# Reading a minibinder's interface with a FecR domain, substitution by substitution

The binder covered a surface built mostly of beta strands on its target, a FecR protein domain-containing protein from Pseudomonadaceae. Its helix lay across those strands, while two of its own strands paired with the target's backbone.

Target sequence: MSYLKKNLLRALSVVPAMWLLPAPAENLPEPSGHVARVMGAAYVSSRGYTNAAKVGQAVLPGVALSTGAEGGLGVILNDGSVLSFGPRSELILEEYRFAPAQDALHLRATLTRGTLSLIPGDMARLDPQAIAIDTPEGLVQVRGGHVLLKVIE

Starting binder: EEEEDEAVVRAMKAWFSDFLGLPYRRPALVVRKRRGRVVYVLASDGPDGEDDESAADLVRFRRRR

Structure prediction before any mutation:
């Protein structure tokens, strides 16, 4: 009487652990916000590449945001600040940090031409000195409220 | 020139009110510098400005050297 003890042969299919991770390309920085509205011609420029702005598009630190002659662009930042741009406008988002747990609160931008509407979110509420908009004539520190800027060349 | 400034301010308010769907109806403080280039700075705390707020409470402008 032979003892046939069948081992529980689990077919361990040796699947090569080819991790299909995203290509190990550039590490993208964390977004500062996103495009909420586009009217007419509006653009996002990053690292020398310019693309048409699209609703939902991530806005990274260091990008340039611009609008054409009949253009409009709305951006919502992570802190709830709302940036809106009228026609013929350009702004460079120089620096953005919103990490209140680490006391890192900073928005620095340059409005080179055109118009900007800024409705500050939590950034200005938590630190009234955190928001600075550079212009050809000087630095605008935004402390609260609803601020409109226009730069005339 | 004074009429031009009011027209600029009115146009800015109208455009952004329409774009945002929000009225910018309260008088804003205008900070204007005259030196070849002009920057218009308007600030409003909204319709409920019961507190004695000034332009310095909403916005500050530092001239470039």
């Amino acid at each position: 009487m032979s003892y046939l003890k069948k081992n529980l042969l689990r077919a361990l299919s040796v699947v090569p652990a080819m991790w299909l991770l995203p290509a190990p390309a550039e590490n993208l920085p964390e977004p500062s916000g996103h495009v909420a509205r586009v009217m007419g011609a509006a653009y996002v420029s990053s690292r020398g590449y310019t693309n048409a702005a699209k609703v939902g598009q991530a806005v990274l630190p260091g990008v340039a945001l611009s609008t054409g002659a009949e253009g409009g662009l709305g951006v919502i930042l992570n802190d709830g600040s709302v940036l809106s741009f009228g026609p013929r406008s350009e702004l460079i988002l120089e620096e953005y940090r919103f990490a209140p747990a680490q006391d890192a609160l900073h928005l620095r931008a340059t409005l080179t031409r055109g118009t900007l509407s800024l409705i500050p979110g939590d950034m200005a509420r938590l630190d009234p000195q955190a928001i600075a908009i550079d212009t050809p004539e000087g630095l605008v520190q935004v402390r609260g409220g609803h601020v409109l800027l226009k730069v005339i060349e | 020139e004074e009429e031009e400034d009011e027209a600029v301010v009115r146009a800015m308010k109208a455009w952004f009110s329409d774009f945002l769907g929000l009225p910018y109806r309260r008088p804003a403080l205008v900070v204007r510098k005259r030196r070849g280039r002009v920057v218009y700075v308007l600030a409003s705390d909204g319709p409920d400005g019961e507190d004695d707020e000034s332009a310095a409470d909403l916005v500050r402008f530092r001239r470039r050297r």

All structures and binding changes described here were computed, and none was measured at the bench. Each substitution was made in the binder and compared with the running best.

## Trial 1: M12Q

M12Q replaced a helix methionine that rested against target Leu148, Leu149 and Lys150. It appeared to impair predicted binding severely and was dropped.

The variant could not be placed reliably on the target, so its contacts were unknown. Burying a polar amide against this greasy patch was probably costly.

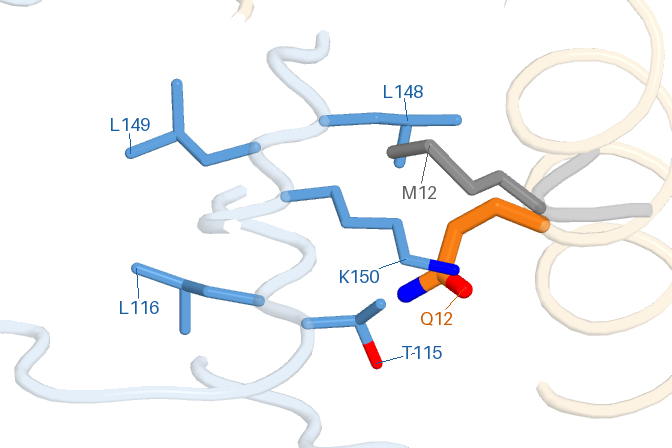
M12Q laid onto the earlier pose near target Thr115, Leu116 and Leu148 to Lys150, with the old side chain gray, the new one orange and target residues blue. Only one of the repeated predictions is pictured each time, with dashes for its possible hydrogen bonds; the discussion ignores those that don't recur across predictions.

## Trial 2: R37Q

R37Q removed the charge from a binder loop arginine that touched target Glu137. Its effect on predicted binding was neutral, so the arginine stayed.

Glutamine kept that contact, and binder Lys33 also reached Glu137. Either the charge mattered little or the lysine compensated.

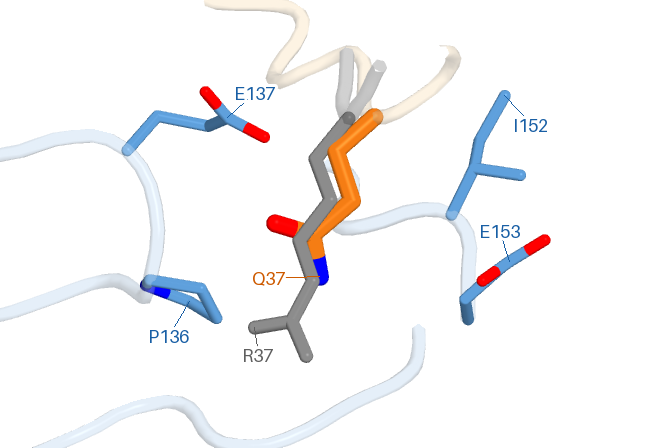
R37Q beside target Pro136, Glu137, Ile152 and Glu153.

## Trial 3: F19V

F19V shortened a helix residue that covered target Arg37, Met39, Gly72, Leu73, Gly74 and Ser84, and whose backbone hydrogen-bonded to that arginine. For binding to the target, the prediction was unfavorable, and phenylalanine was retained.

Valine made no consistent contact. Binder Trp15 and Phe16 also lost some packing, although Val8, Leu22 and Lys33 gained some. Glycines leave room for a large flat ring, which valine was likely too short to replace.

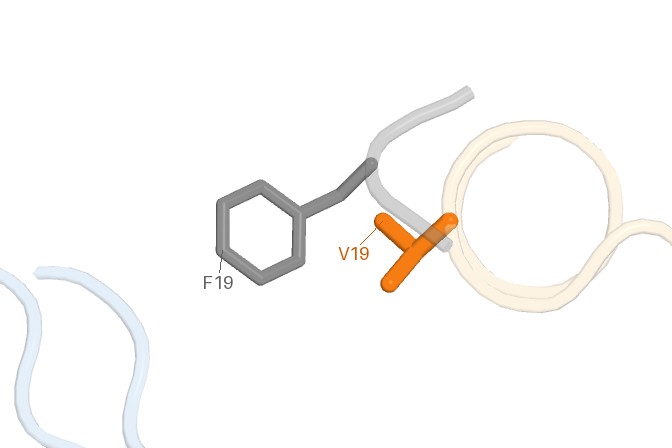
F19V, with the old binder laid onto the new pose and no target residue close enough to draw.

## Trial 4: L20R

L20R put a charge on the helix where leucine had grazed target Ser84, Ser117, Ile119 and His146. It appeared to weaken modelled binding and was discarded.

The new side chain only brushed target Arg37, and binder Phe19 lost its backbone hydrogen bond to that residue. Repulsion between the arginines may have unsettled this end of the helix.

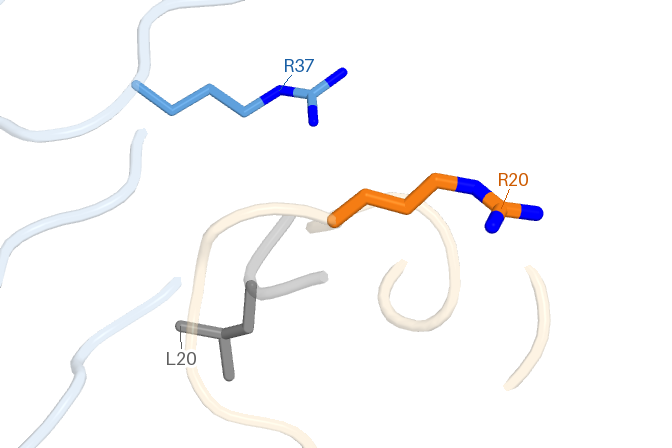
L20R near target Arg37, with the old binder laid onto the new pose.

## Trial 5: D45P

D45P changed a loop aspartate just past binder strand 2, in marginal contact with target Gly145. The effect on computed binding was favorable, and this became the running best.

Proline only skimmed target Gly145 and His146, so direct contacts hardly explained the gain. Its ring restricts the backbone and may have steadied the strand's exit.

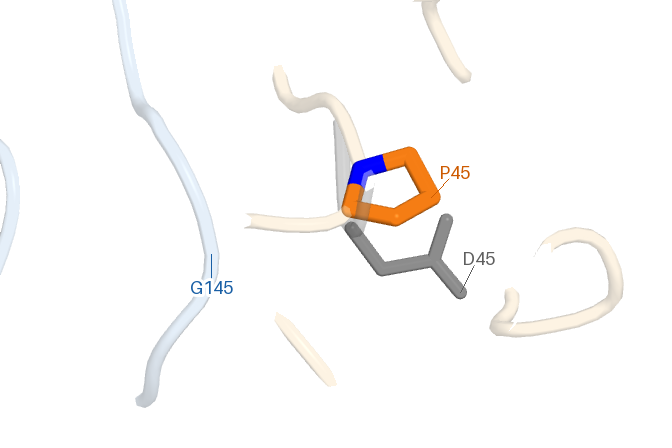
D45P next to target Gly145.

## Trial 6: F16L

F16L removed a helix ring nestled among target Ser84, Phe85, Gly86, Thr115, Leu116, Ser117 and Leu148. The binding prediction came out unfavorable, leaving the running best unchanged.

Leucine touched target His146 instead. Binder Trp15 traded target Gly72 and Pro87 for Ser117 and Leu148, and binder Phe19 lost its hydrogen bond. The helix seemingly shifted without the ring, suggesting that hydrophobicity alone was not enough.

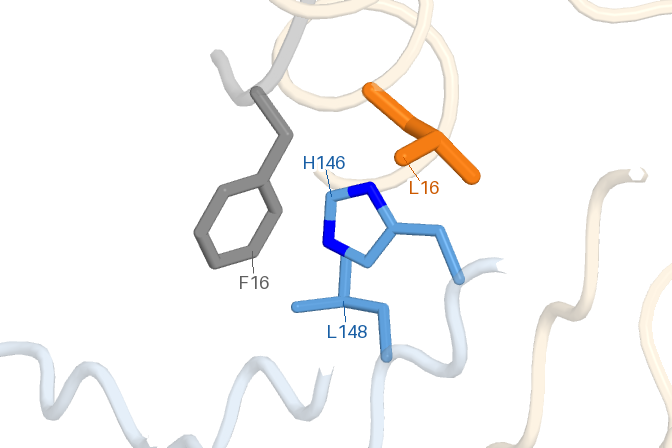
F16L near target His146 and Leu148, with the old binder laid onto the new pose.

## Trial 7: V38A

V38A trimmed a strand 2 valine that met target Ile152 through both side-chain packing and a backbone hydrogen bond. It appeared to leave predicted binding about the same and was not kept.

Alanine lost the packing but preserved the hydrogen bond, so valine's extra bulk probably contributed little.

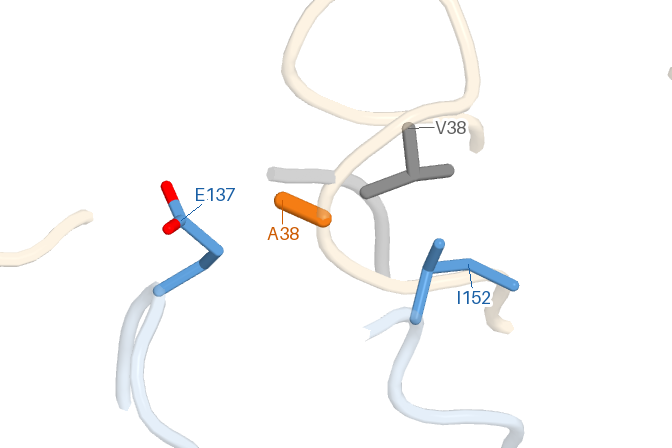
V38A with target Glu137 and Ile152.

## Trial 8: S44H

S44H enlarged a strand 2 serine whose backbone paired with target His146. Its effect on modelled binding was detrimental, so serine remained.

The pairing survived, but binder Tyr24 lost its hydrogen bond to the His146 backbone and its contact with target Leu148. Binder Met12 also exchanged target Leu149 for Thr115. The imidazole may have crowded its neighbors.

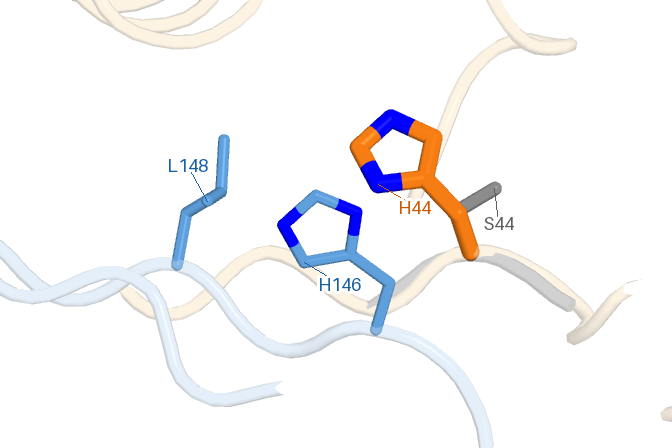
S44H alongside target His146 and Leu148.

## Trial 9: K13I

K13I replaced a helix lysine lying just within reach of target Leu148. It appeared to improve predicted binding and joined D45P in the running best.

Isoleucine made only the same glancing contact, which left the gain unexplained. An uncharged, hydrophobic side chain may simply have suited the rim of this patch better.

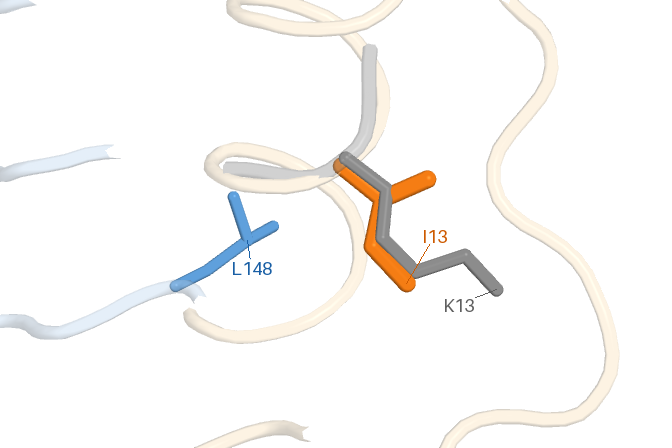
K13I beside target Leu148.

## Trial 10: Y24F

Y24F took the hydroxyl off a loop tyrosine that leaned on target His146 and Leu148 and hydrogen-bonded to the His146 backbone. The computed effect on binding was neutral, and tyrosine stayed.

Phenylalanine preserved the packing without the hydrogen bond, which suggested that the hydroxyl was dispensable. Elsewhere, binder Arg64 lost its salt bridge to target Asp134.

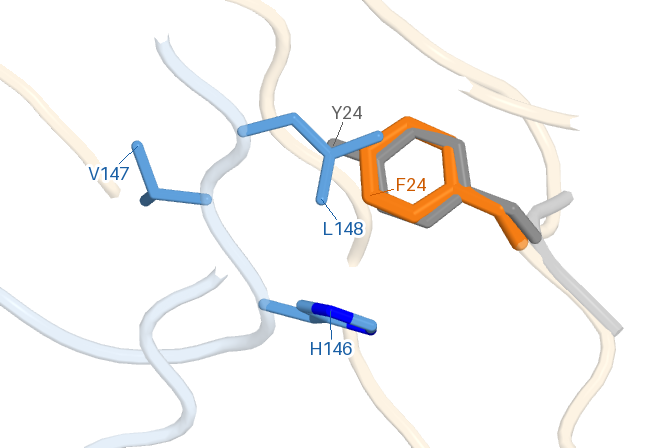
Y24F with target His146, Val147 and Leu148.

## Trial 11: F16Y

F16Y added a hydroxyl to the helix ring seated among target Ser84 to Gly86, Thr115 to Ser117, and Leu148. The prediction for binding was essentially no change, so it was not adopted.

Tyrosine kept most of the packing and formed hydrogen bonds to the backbones of target Ser84, Gly86, Thr115 and Leu116, and to the Thr115 side chain. These may only have repaid the cost of stripping water from the hydroxyl. Together with F16L, this pointed to a preference for an aromatic ring.

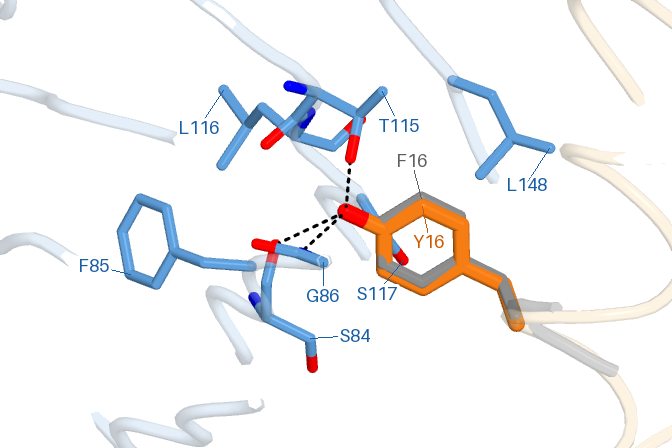
F16Y among target Ser84 to Gly86, Thr115 to Ser117, and Leu148.

## Trial 12: F61Q

F61Q put an amide on strand 3, where phenylalanine had lain across target Glu137, Gly138, Leu139 and Val140. It appeared to reduce predicted binding sharply and was rejected.

Glutamine held on to Gly138 alone. Binder Ala55 also took over Leu58's backbone hydrogen bonds to target Arg143 and Gly144. The ring likely both buried surface and helped keep this stretch of binder aligned.

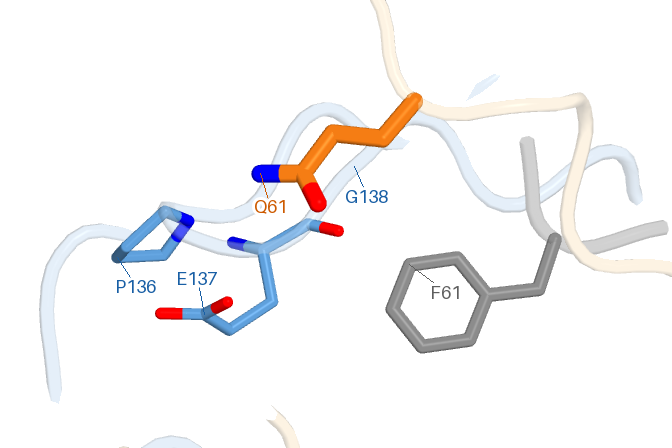
F61Q near target Pro136, Glu137 and Gly138, with the old binder laid onto the new pose.

## Trial 13: R64E

R64E reversed the charge of a loop arginine that formed a salt bridge with target Asp134. Its effect on predicted binding was neutral, and the running best stood.

Glutamate lost the bridge and merely grazed target Leu139. Salt bridges near a chain end often contribute little because of flexibility and competing water, as may have happened here.

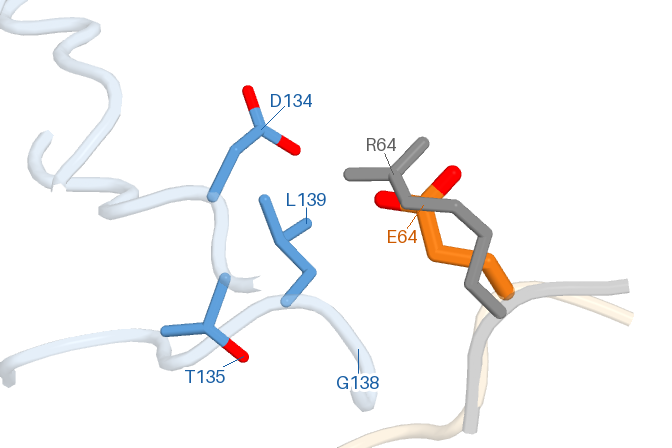
R64E with target Asp134, Thr135, Gly138 and Leu139.

## Trial 14: Y40F

Y40F altered a strand 2 tyrosine that paired with the backbone of target Lys150 and lay against Lys150 and Ile152. Modelled binding to the target showed no real change, so tyrosine was kept.

Phenylalanine retained the Lys150 interactions but lost Ile152, which binder Val38 picked up amid other packing shifts. The hydroxyl seemed unnecessary.

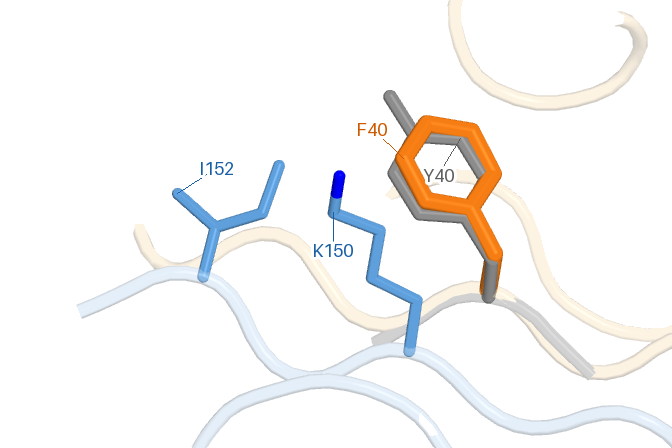
Y40F beside target Lys150 and Ile152.

## Trial 15: W15F

W15F shrank a helix tryptophan spanning target Met39, Gly72, Phe85, Gly86 and Pro87. It appeared to have no effect on computed binding and was not carried forward.

Phenylalanine still reached Met39, Gly86 and Pro87, so the smaller ring presumably covered enough of the patch.

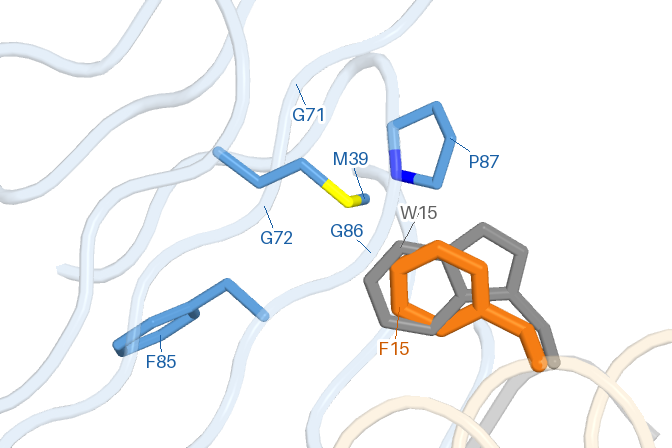
W15F among target Met39, Gly71, Gly72 and Phe85 to Pro87.

## Trial 16: V38R

V38R put a long, charged side chain on strand 2, where valine's backbone paired with target Ile152. The effect on predicted binding was favorable, making this the running best.

Arginine kept the pairing and added side-chain contact with Ile152, while binder Phe61 lost touch with target Leu139. Since alanine had given up Ile152 packing without penalty, packing alone was a weak explanation. Attraction to nearby target Glu137 may have helped, though no salt bridge was seen.

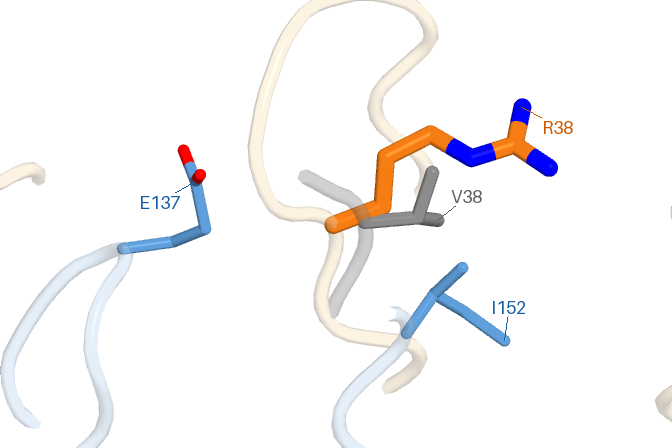
V38R with target Glu137 and Ile152.

## What this target wants from a binder

The overall best design carried D45P, K13I and V38R. Its predicted binding was far better than the starting binder's, and its interface was modelled with confidence.

Final binder: EEEEDEAVVRAMIAWFSDFLGLPYRRPALVVRKRRGRRVYVLASPGPDGEDDESAADLVRFRRRR

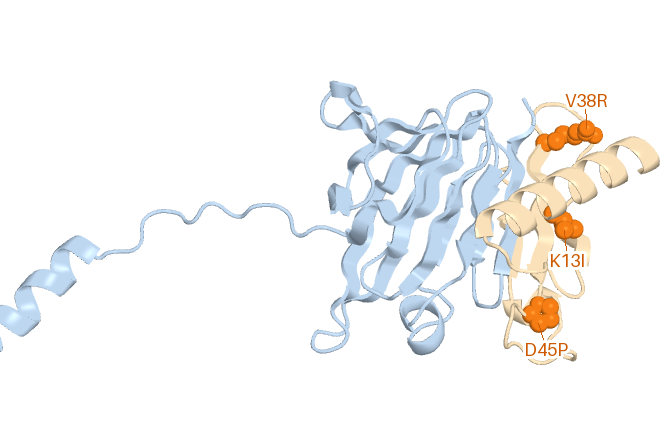
The final complex, with the target pale blue, the binder pale orange and the K13I, V38R and D45P side chains as orange spheres.

The predictions favored large hydrophobic anchors on the binder: Met12 against target Leu148 to Lys150, phenylalanine or tyrosine at position 16, Phe19 over target Gly72 to Gly74, and Phe61 beside target Val140. Backbone pairing along binder strands 2 and 3 framed these contacts. Around them, the predictions preferred isoleucine at binder position 13, arginine at 38 and proline at 45, for less certain reasons.

Either aromatic tried served at binder positions 15, 24 and 40, and positive charge seemed optional at 37 and 64. The predictions argued against glutamine at 12 or 61 most strongly, and also against smaller aliphatic residues at 16 or 19, arginine at 20 and the bulk of histidine at 44.